Designing a nanobody against a bacterial DUF3158 family protein

Target, a bacterial DUF3158 family protein or one domain of it: MFRQYRDIFERIENVREDIRKTIFMREQLIETFNQSLGGLRLSMRLRKRSGGLLAWRNIATRSSKQRDYDLLHYRDDLGRLPQTVRNQLLQFDKQRILLNLNWSMLQHESKQLNQAAKKIEANTTVIEPMLS

Starting nanobody: QVKLQQSGGGLVQPGGSLRLSCAASESVLGEAVLGWYRQAPGNQRELVATIFLDGLTTYADSVKGRFTISRDNAKNTVYLQMNNLEPGDTAVYYCNLKIVDRGGGPRNYWGQGTQVTVSS

Numbering runs sequentially along each chain rather than by an antibody scheme, and residues belong to the binder unless labelled as the target's. All structures and binding effects were computed, so they are plausible guesses rather than measurements.

The site was helical, spanning roughly target E17 to S36 and T84 to Q95. Initially, CDR3 lay against target K21 and F24, CDR1 met target K21, M25 and Q28, and CDR2 reached from target M25, L29 and T32 across to F92. Each variant was built on the reference, the best design so far, and compared with it.

1. Four CDR3 mutations came together: K to T at position 98, I to F at 99, G to W at 104 and P to M at 106. K98 and P106 had rested on target F24, while I99 grazed it and G104 grazed target R20. The set was predicted to be strongly affinity-reducing and was dropped. No reliable binding pose emerged. Added bulk may have disrupted the loop, but no single mutation could be blamed.

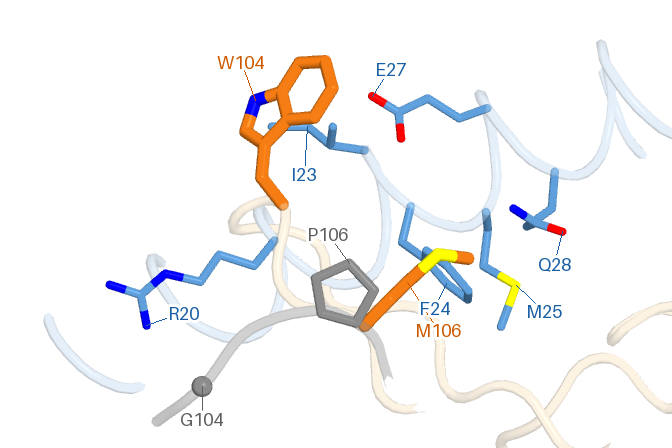
G to W at 104 and P to M at 106, overlaid on the reference pose near target R20, F24 and E27, with old side chains gray, new ones orange and target residues blue. The close-ups each come from a single predicted structure, whose polar contacts are dashed; the text goes by what most predictions agree on, which may be fewer bonds.

2. V to Y at position 100 replaced a CDR3 side chain lying against target K21 and F24. Incorporating it was expected to reduce affinity sharply, so valine stayed. The complex could not be modelled with confidence, perhaps because a rigid aromatic ring did not fit there.

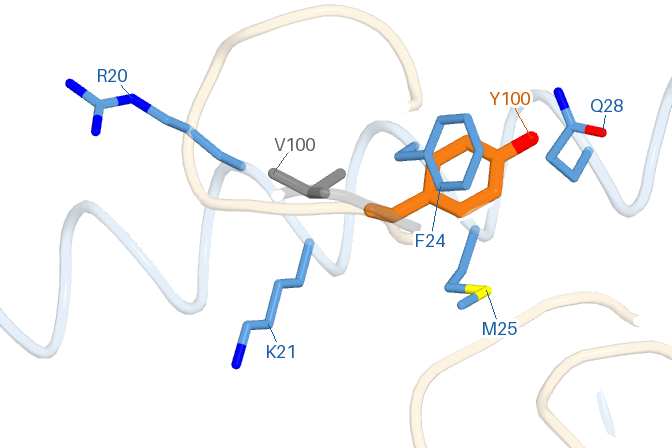
V to Y at 100, overlaid on the reference pose near target R20, K21 and F24.

3. This variant combined F to V at position 52 and L to N at 56 in CDR2 with D to A at 101 in CDR3. F52 had covered target Q28, L29 and T32, L56 had met target Q91, F92 and Q95, and D101 had brushed target E17. The computed verdict was a loss, and the reference stood. The new pose was uncertain, though reduced hydrophobic surface in CDR2 was a plausible cause.

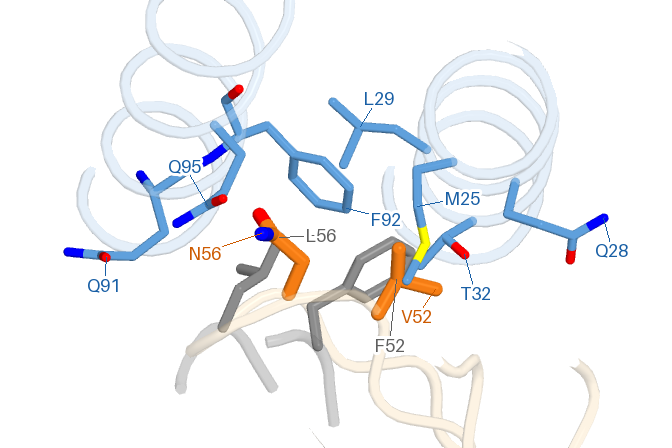
L to N at 56 and F to V at 52, with target L29, T32, F92 and Q95.

4. V to M at position 100 again replaced the valine beside target K21 and F24. Carrying it, the binder formed a stronger predicted interaction and became the reference. Methionine kept both contacts and added target R20, although K98 lost its packing against target F24. A long, flexible chain probably reached farther than valine while bending where tyrosine could not.

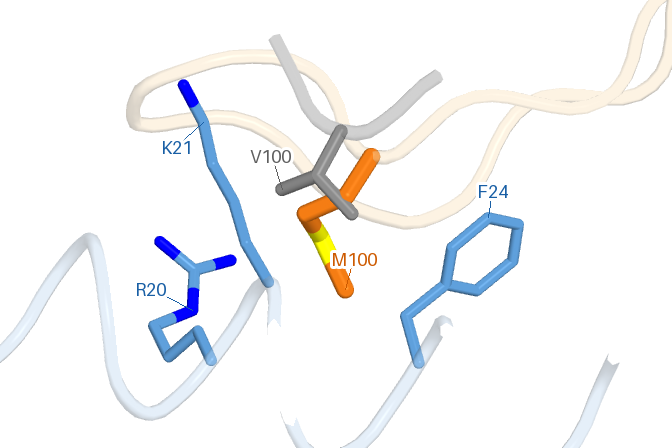
V to M at 100, with target R20, K21 and F24.

5. P to I at position 106 changed a CDR3 residue resting on target F24. With isoleucine, modelled engagement was severely impaired, and proline was retained. No dependable pose was found. The loop may have lacked room for a larger nonpolar side chain.

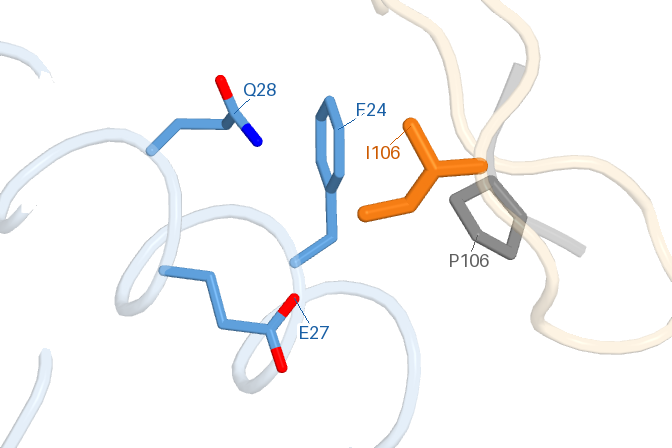
P to I at 106, with target F24, E27 and Q28.

6. CDR2 received L to F at position 56 and T to I at 57, and CDR3 received I to Y at 99 and D to P at 101. L56 had contacted target Q91, F92 and Q95, and T57 had made a backbone hydrogen bond to target Q88. I99 had grazed target F24, while D101 had no lasting contact. The set was predicted to be affinity-enhancing, and all four were carried forward. F56 added target L29 to leucine's contacts, I57 made no steady contact, and Y99 and P101 only skimmed the target. Y37 and the Y59 backbone gained hydrogen bonds to target Q35 and Q88 respectively, while E31 lost its salt bridge to target K21. The phenyl ring may have bridged the two helical stretches better, but its contribution was not isolated.

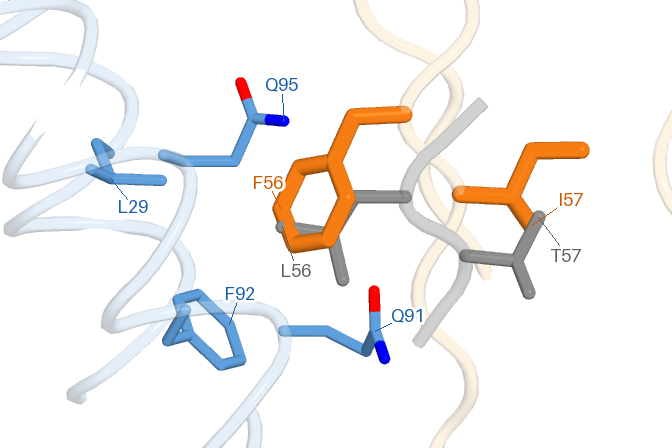
L to F at 56 and T to I at 57, with target L29, Q91, F92 and Q95.

7. A to S at position 32 altered a CDR1 residue with no persistent target contact. Incorporating it was expected to leave affinity about the same, and the reference was unchanged. Serine found no steady partner either, which probably explained the result.

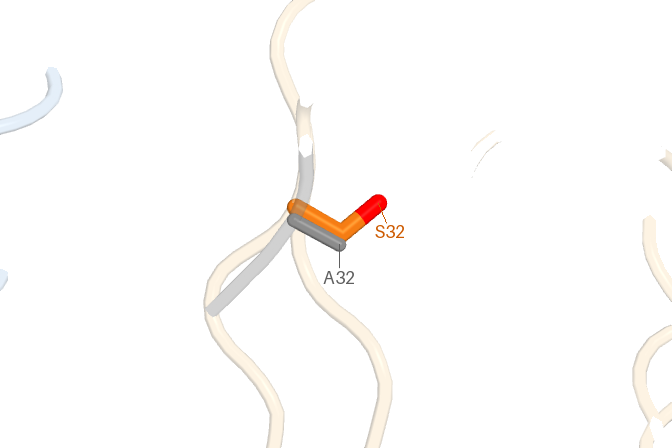
A to S at 32, with no target residue near enough to draw.

8. The mutations were F to Y at position 52, L to R at 53, F to M at 56 and G to Y at 105. The three CDR2 residues had together covered a patch including target M25, L29 and F92, while G105 in CDR3 brushed target R20. The computed verdict was a large loss, and the variant was discarded. Its placement was unreliable, so one could only suspect causes such as a charge arriving beside nonpolar target M25.

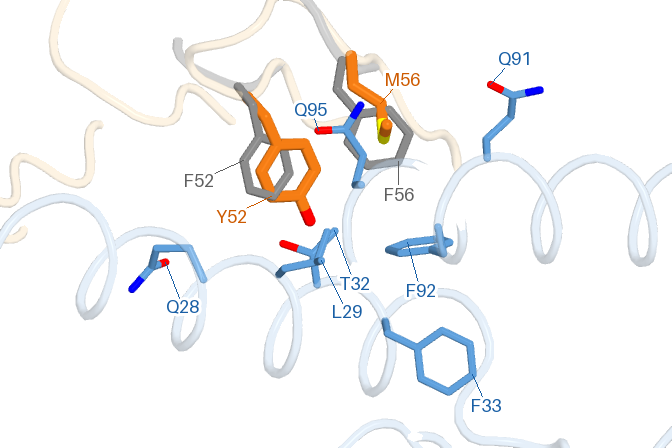
F to Y at 52 and F to M at 56, overlaid on the reference pose near target L29, T32 and F92.

9. A to S at position 32 was combined with P to T at 106 and N to D at 108. Of the old residues, only P106 had a steady contact, with target F24. Carrying these, the binder formed a stronger predicted interaction and became the reference. T106 still lay against target F24 and added a hydrogen bond to target E27, while S32 grazed target F24 and D108 had no steady partner. Elsewhere, L53 and D54 gained packing, and R102 and G103 lost hydrogen bonds. Threonine's compact shape and hydroxyl may have suited a spot that isoleucine did not, although its companions could also have contributed.

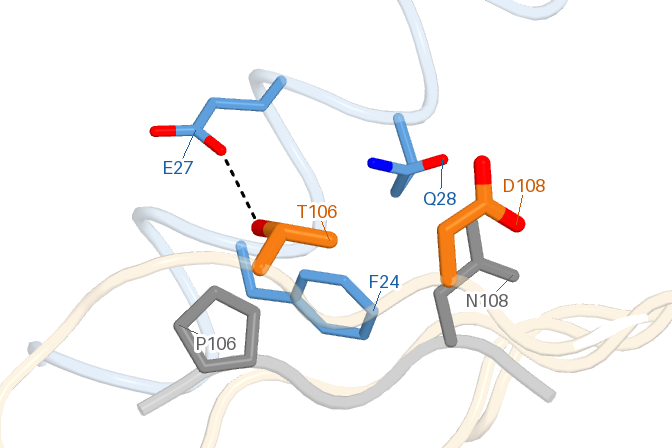
P to T at 106 and N to D at 108, with target F24, E27 and Q28.

10. This variant carried E to R at position 31 and V to I at 33 in CDR1, plus F to Y at 56 and Y to I at 99. E31 had touched target K21 near the like-charged target E17, and V33 had met target F24 and Q28. F56 had contacted target L29, Q91, F92 and Q95, and Y99 had skimmed target F24. With these four, modelled engagement was severely impaired, and none was kept. No trustworthy pose was available to explain why.

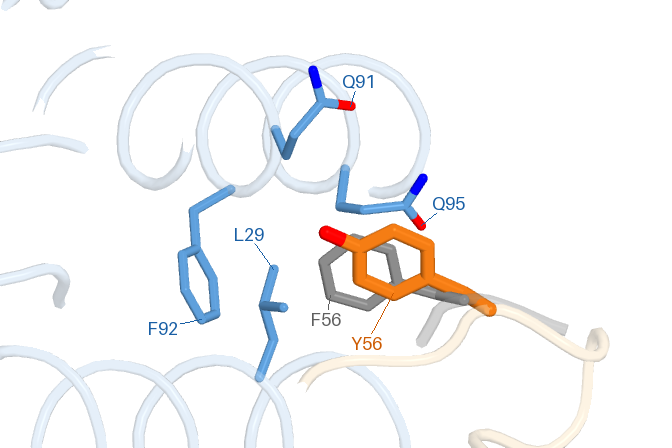
F to Y at 56, with target L29, Q91, F92 and Q95.

11. Next came V to Y at position 33, L to Y at 53 and M to E at 100. All three old residues had leaned on target F24, with V33 also meeting target Q28, L53 target K21 and M25, and the M100 backbone target R20. The set was predicted to be strongly affinity-reducing and was dropped. Y33 gained a hydrogen bond to target T32 and Y53 one to the backbone of target K21. However, E100 sat near target E27, which lost its hydrogen bond to T106. Charge repulsion or aromatic crowding may have outweighed the new bonds.

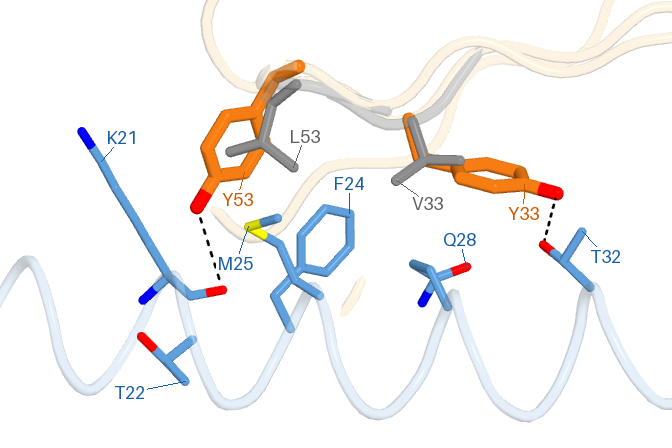
L to Y at 53 and V to Y at 33, with target K21, F24, M25, Q28 and T32.

12. L to F at position 53 accompanied F to L at 56 and Y to S at 99. L53 had contacted target K21, F24 and M25, F56 target L29, Q91, F92 and Q95, and Y99, faintly, target F24. Incorporating these was expected to reduce affinity sharply, so the reference stood. F53 kept only target M25, L56 kept only target Q91 and F92, and S99 remained marginal. Thinner CDR2 packing probably cost more than the restored salt bridge from E31 to target K21 returned.

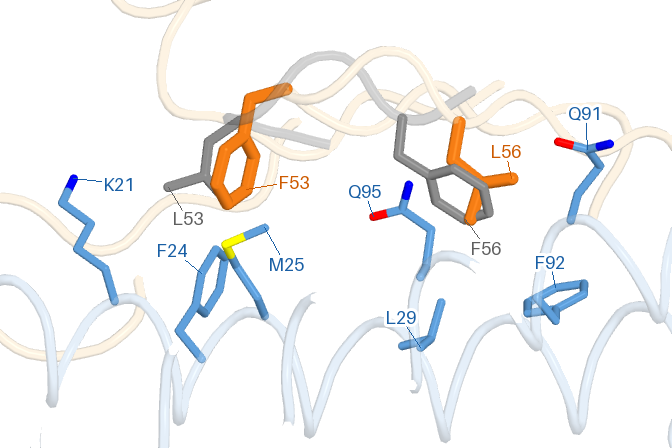
F to L at 56 and L to F at 53, with target F24, M25, L29 and F92.

13. F to Q at position 56 alone replaced the ring among target L29, Q91, F92 and Q95. The computed verdict was a large loss, and phenylalanine stayed. Glutamine retained only target Q95, and D54 lost its hydrogen bond to that residue. This single mutation suggested that a polar amide could not substitute for the ring's hydrophobic packing.

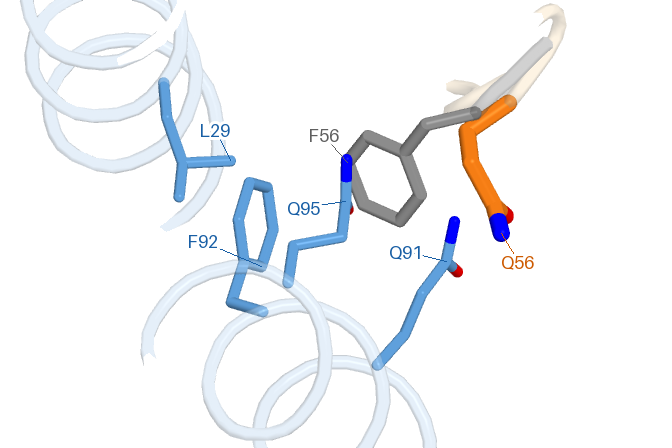
F to Q at 56, with target L29, Q91, F92 and Q95.

14. F to Q at position 56 was joined by Y to S at 59 and Y to N at 99. F56 had the same four partners, Y59 a backbone hydrogen bond to target Q88, and Y99 a glancing contact with target F24. Carrying these, the binder formed a much weaker predicted interaction and was set aside. S59 and N99 preserved the old contacts, but Q56 again held only target Q95. Losing the ring was probably explanation enough.

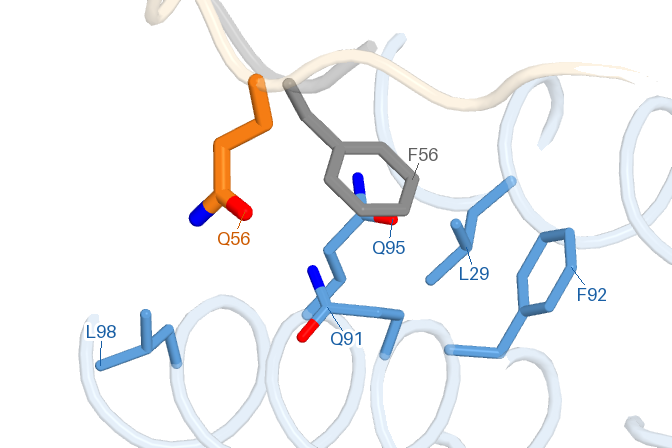
F to Q at 56, with target L29, F92, Q95 and L98.

15. CDR3 received M to V at position 100, P to D at 101, T to I at 106 and D to S at 108. M100 and T106 had lain against target F24 and hydrogen-bonded to target R20 and E27 respectively, the former through its backbone. P101 had grazed target R20, and D108 had no steady partner. With these four, modelled engagement was impaired, and the reference stood. V100 and I106 still met target F24, but both hydrogen bonds vanished, a likely contributor. Contacts at 101 and 108 were unchanged.

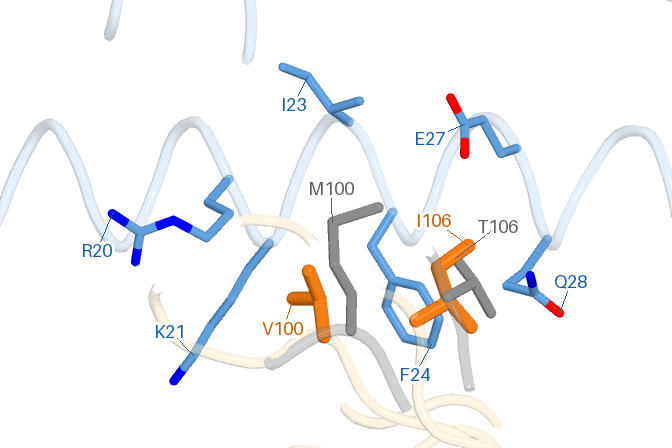
M to V at 100 and T to I at 106, with target R20, K21, F24 and E27.

16. The mutations were V to W at position 33, T to L at 58 and Y to S at 59. V33 had touched target F24 and Q28, T58 target F92, and the Y59 backbone target Q88. The set was predicted to be strongly affinity-reducing and was discarded. W33 added target L29 and T32, and L58 added target Q88, but the pose shifted. S59 lacked the backbone hydrogen bond, F52 lost target Q28, and L53 lost target K21 and F24. The bulky tryptophan may have displaced CDR2.

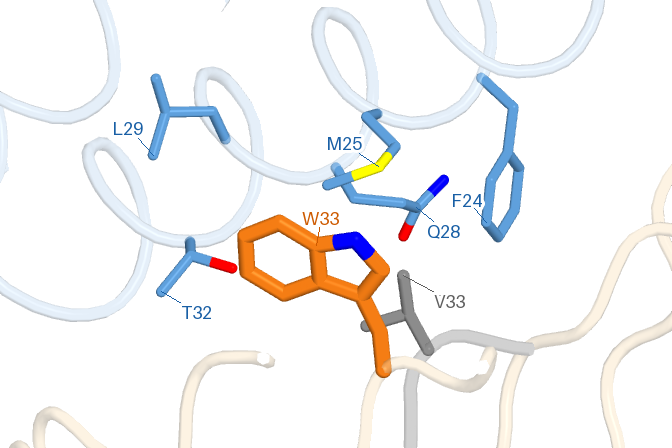
V to W at 33, with target F24, Q28, L29 and T32.

17. Y to I at position 99 changed a CDR3 residue that only brushed target F24. Incorporating it was expected to leave affinity about the same, and tyrosine stayed. Isoleucine was equally peripheral, with a few contacts exchanged elsewhere. The loss in variant 10 therefore probably arose from its other mutations.

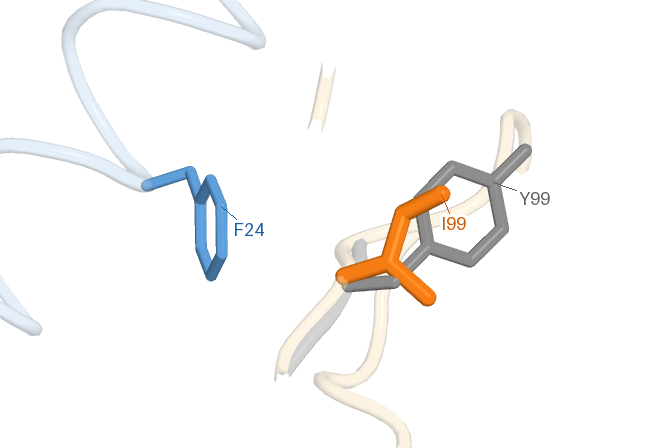
Y to I at 99, with target F24.

The best design was variant 9, with a confidently modelled interface and far better predicted binding than the start. It carried M100 from variant 4, F56, I57, Y99 and P101 from variant 6, and its own S32, T106 and D108.

Final nanobody: QVKLQQSGGGLVQPGGSLRLSCAASESVLGESVLGWYRQAPGNQRELVATIFLDGFITYADSVKGRFTISRDNAKNTVYLQMNNLEPGDTAVYYCNLKYMPRGGGTRDYWGQGTQVTVSS

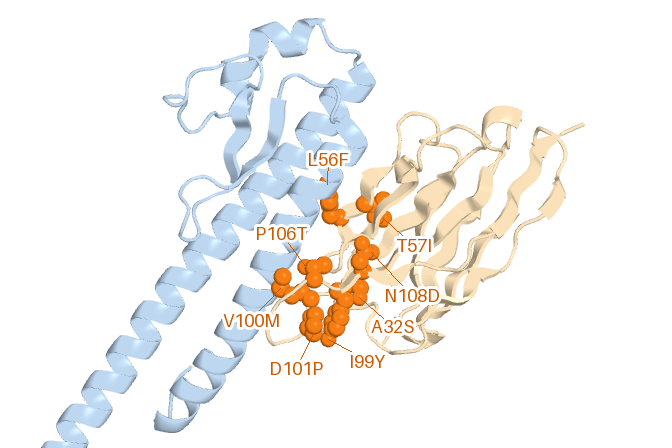
The final complex, with the target pale blue, the binder pale orange and side chains that differ from the start as orange spheres.

The predictions favored two areas of hydrophobic packing edged by polar contacts. In CDR2, they favored phenylalanine at 56 against target L29 and F92, supported by F52 and L53 along the stretch from target K21 to T32. Around target F24, they favored flexible methionine at 100, and the best design paired it with small V33 and with T106, whose hydroxyl could reach target E27. Framework Y37 and D61 hydrogen-bonded to target Q35 and T84, and R102 formed a salt bridge with target E17. Single mutations argued against glutamine at 56, tyrosine at 100 and isoleucine at 106. Combined mutations argued, less certainly, against aromatic residues at 33 or 53, replacing F52, and a negative charge at 100.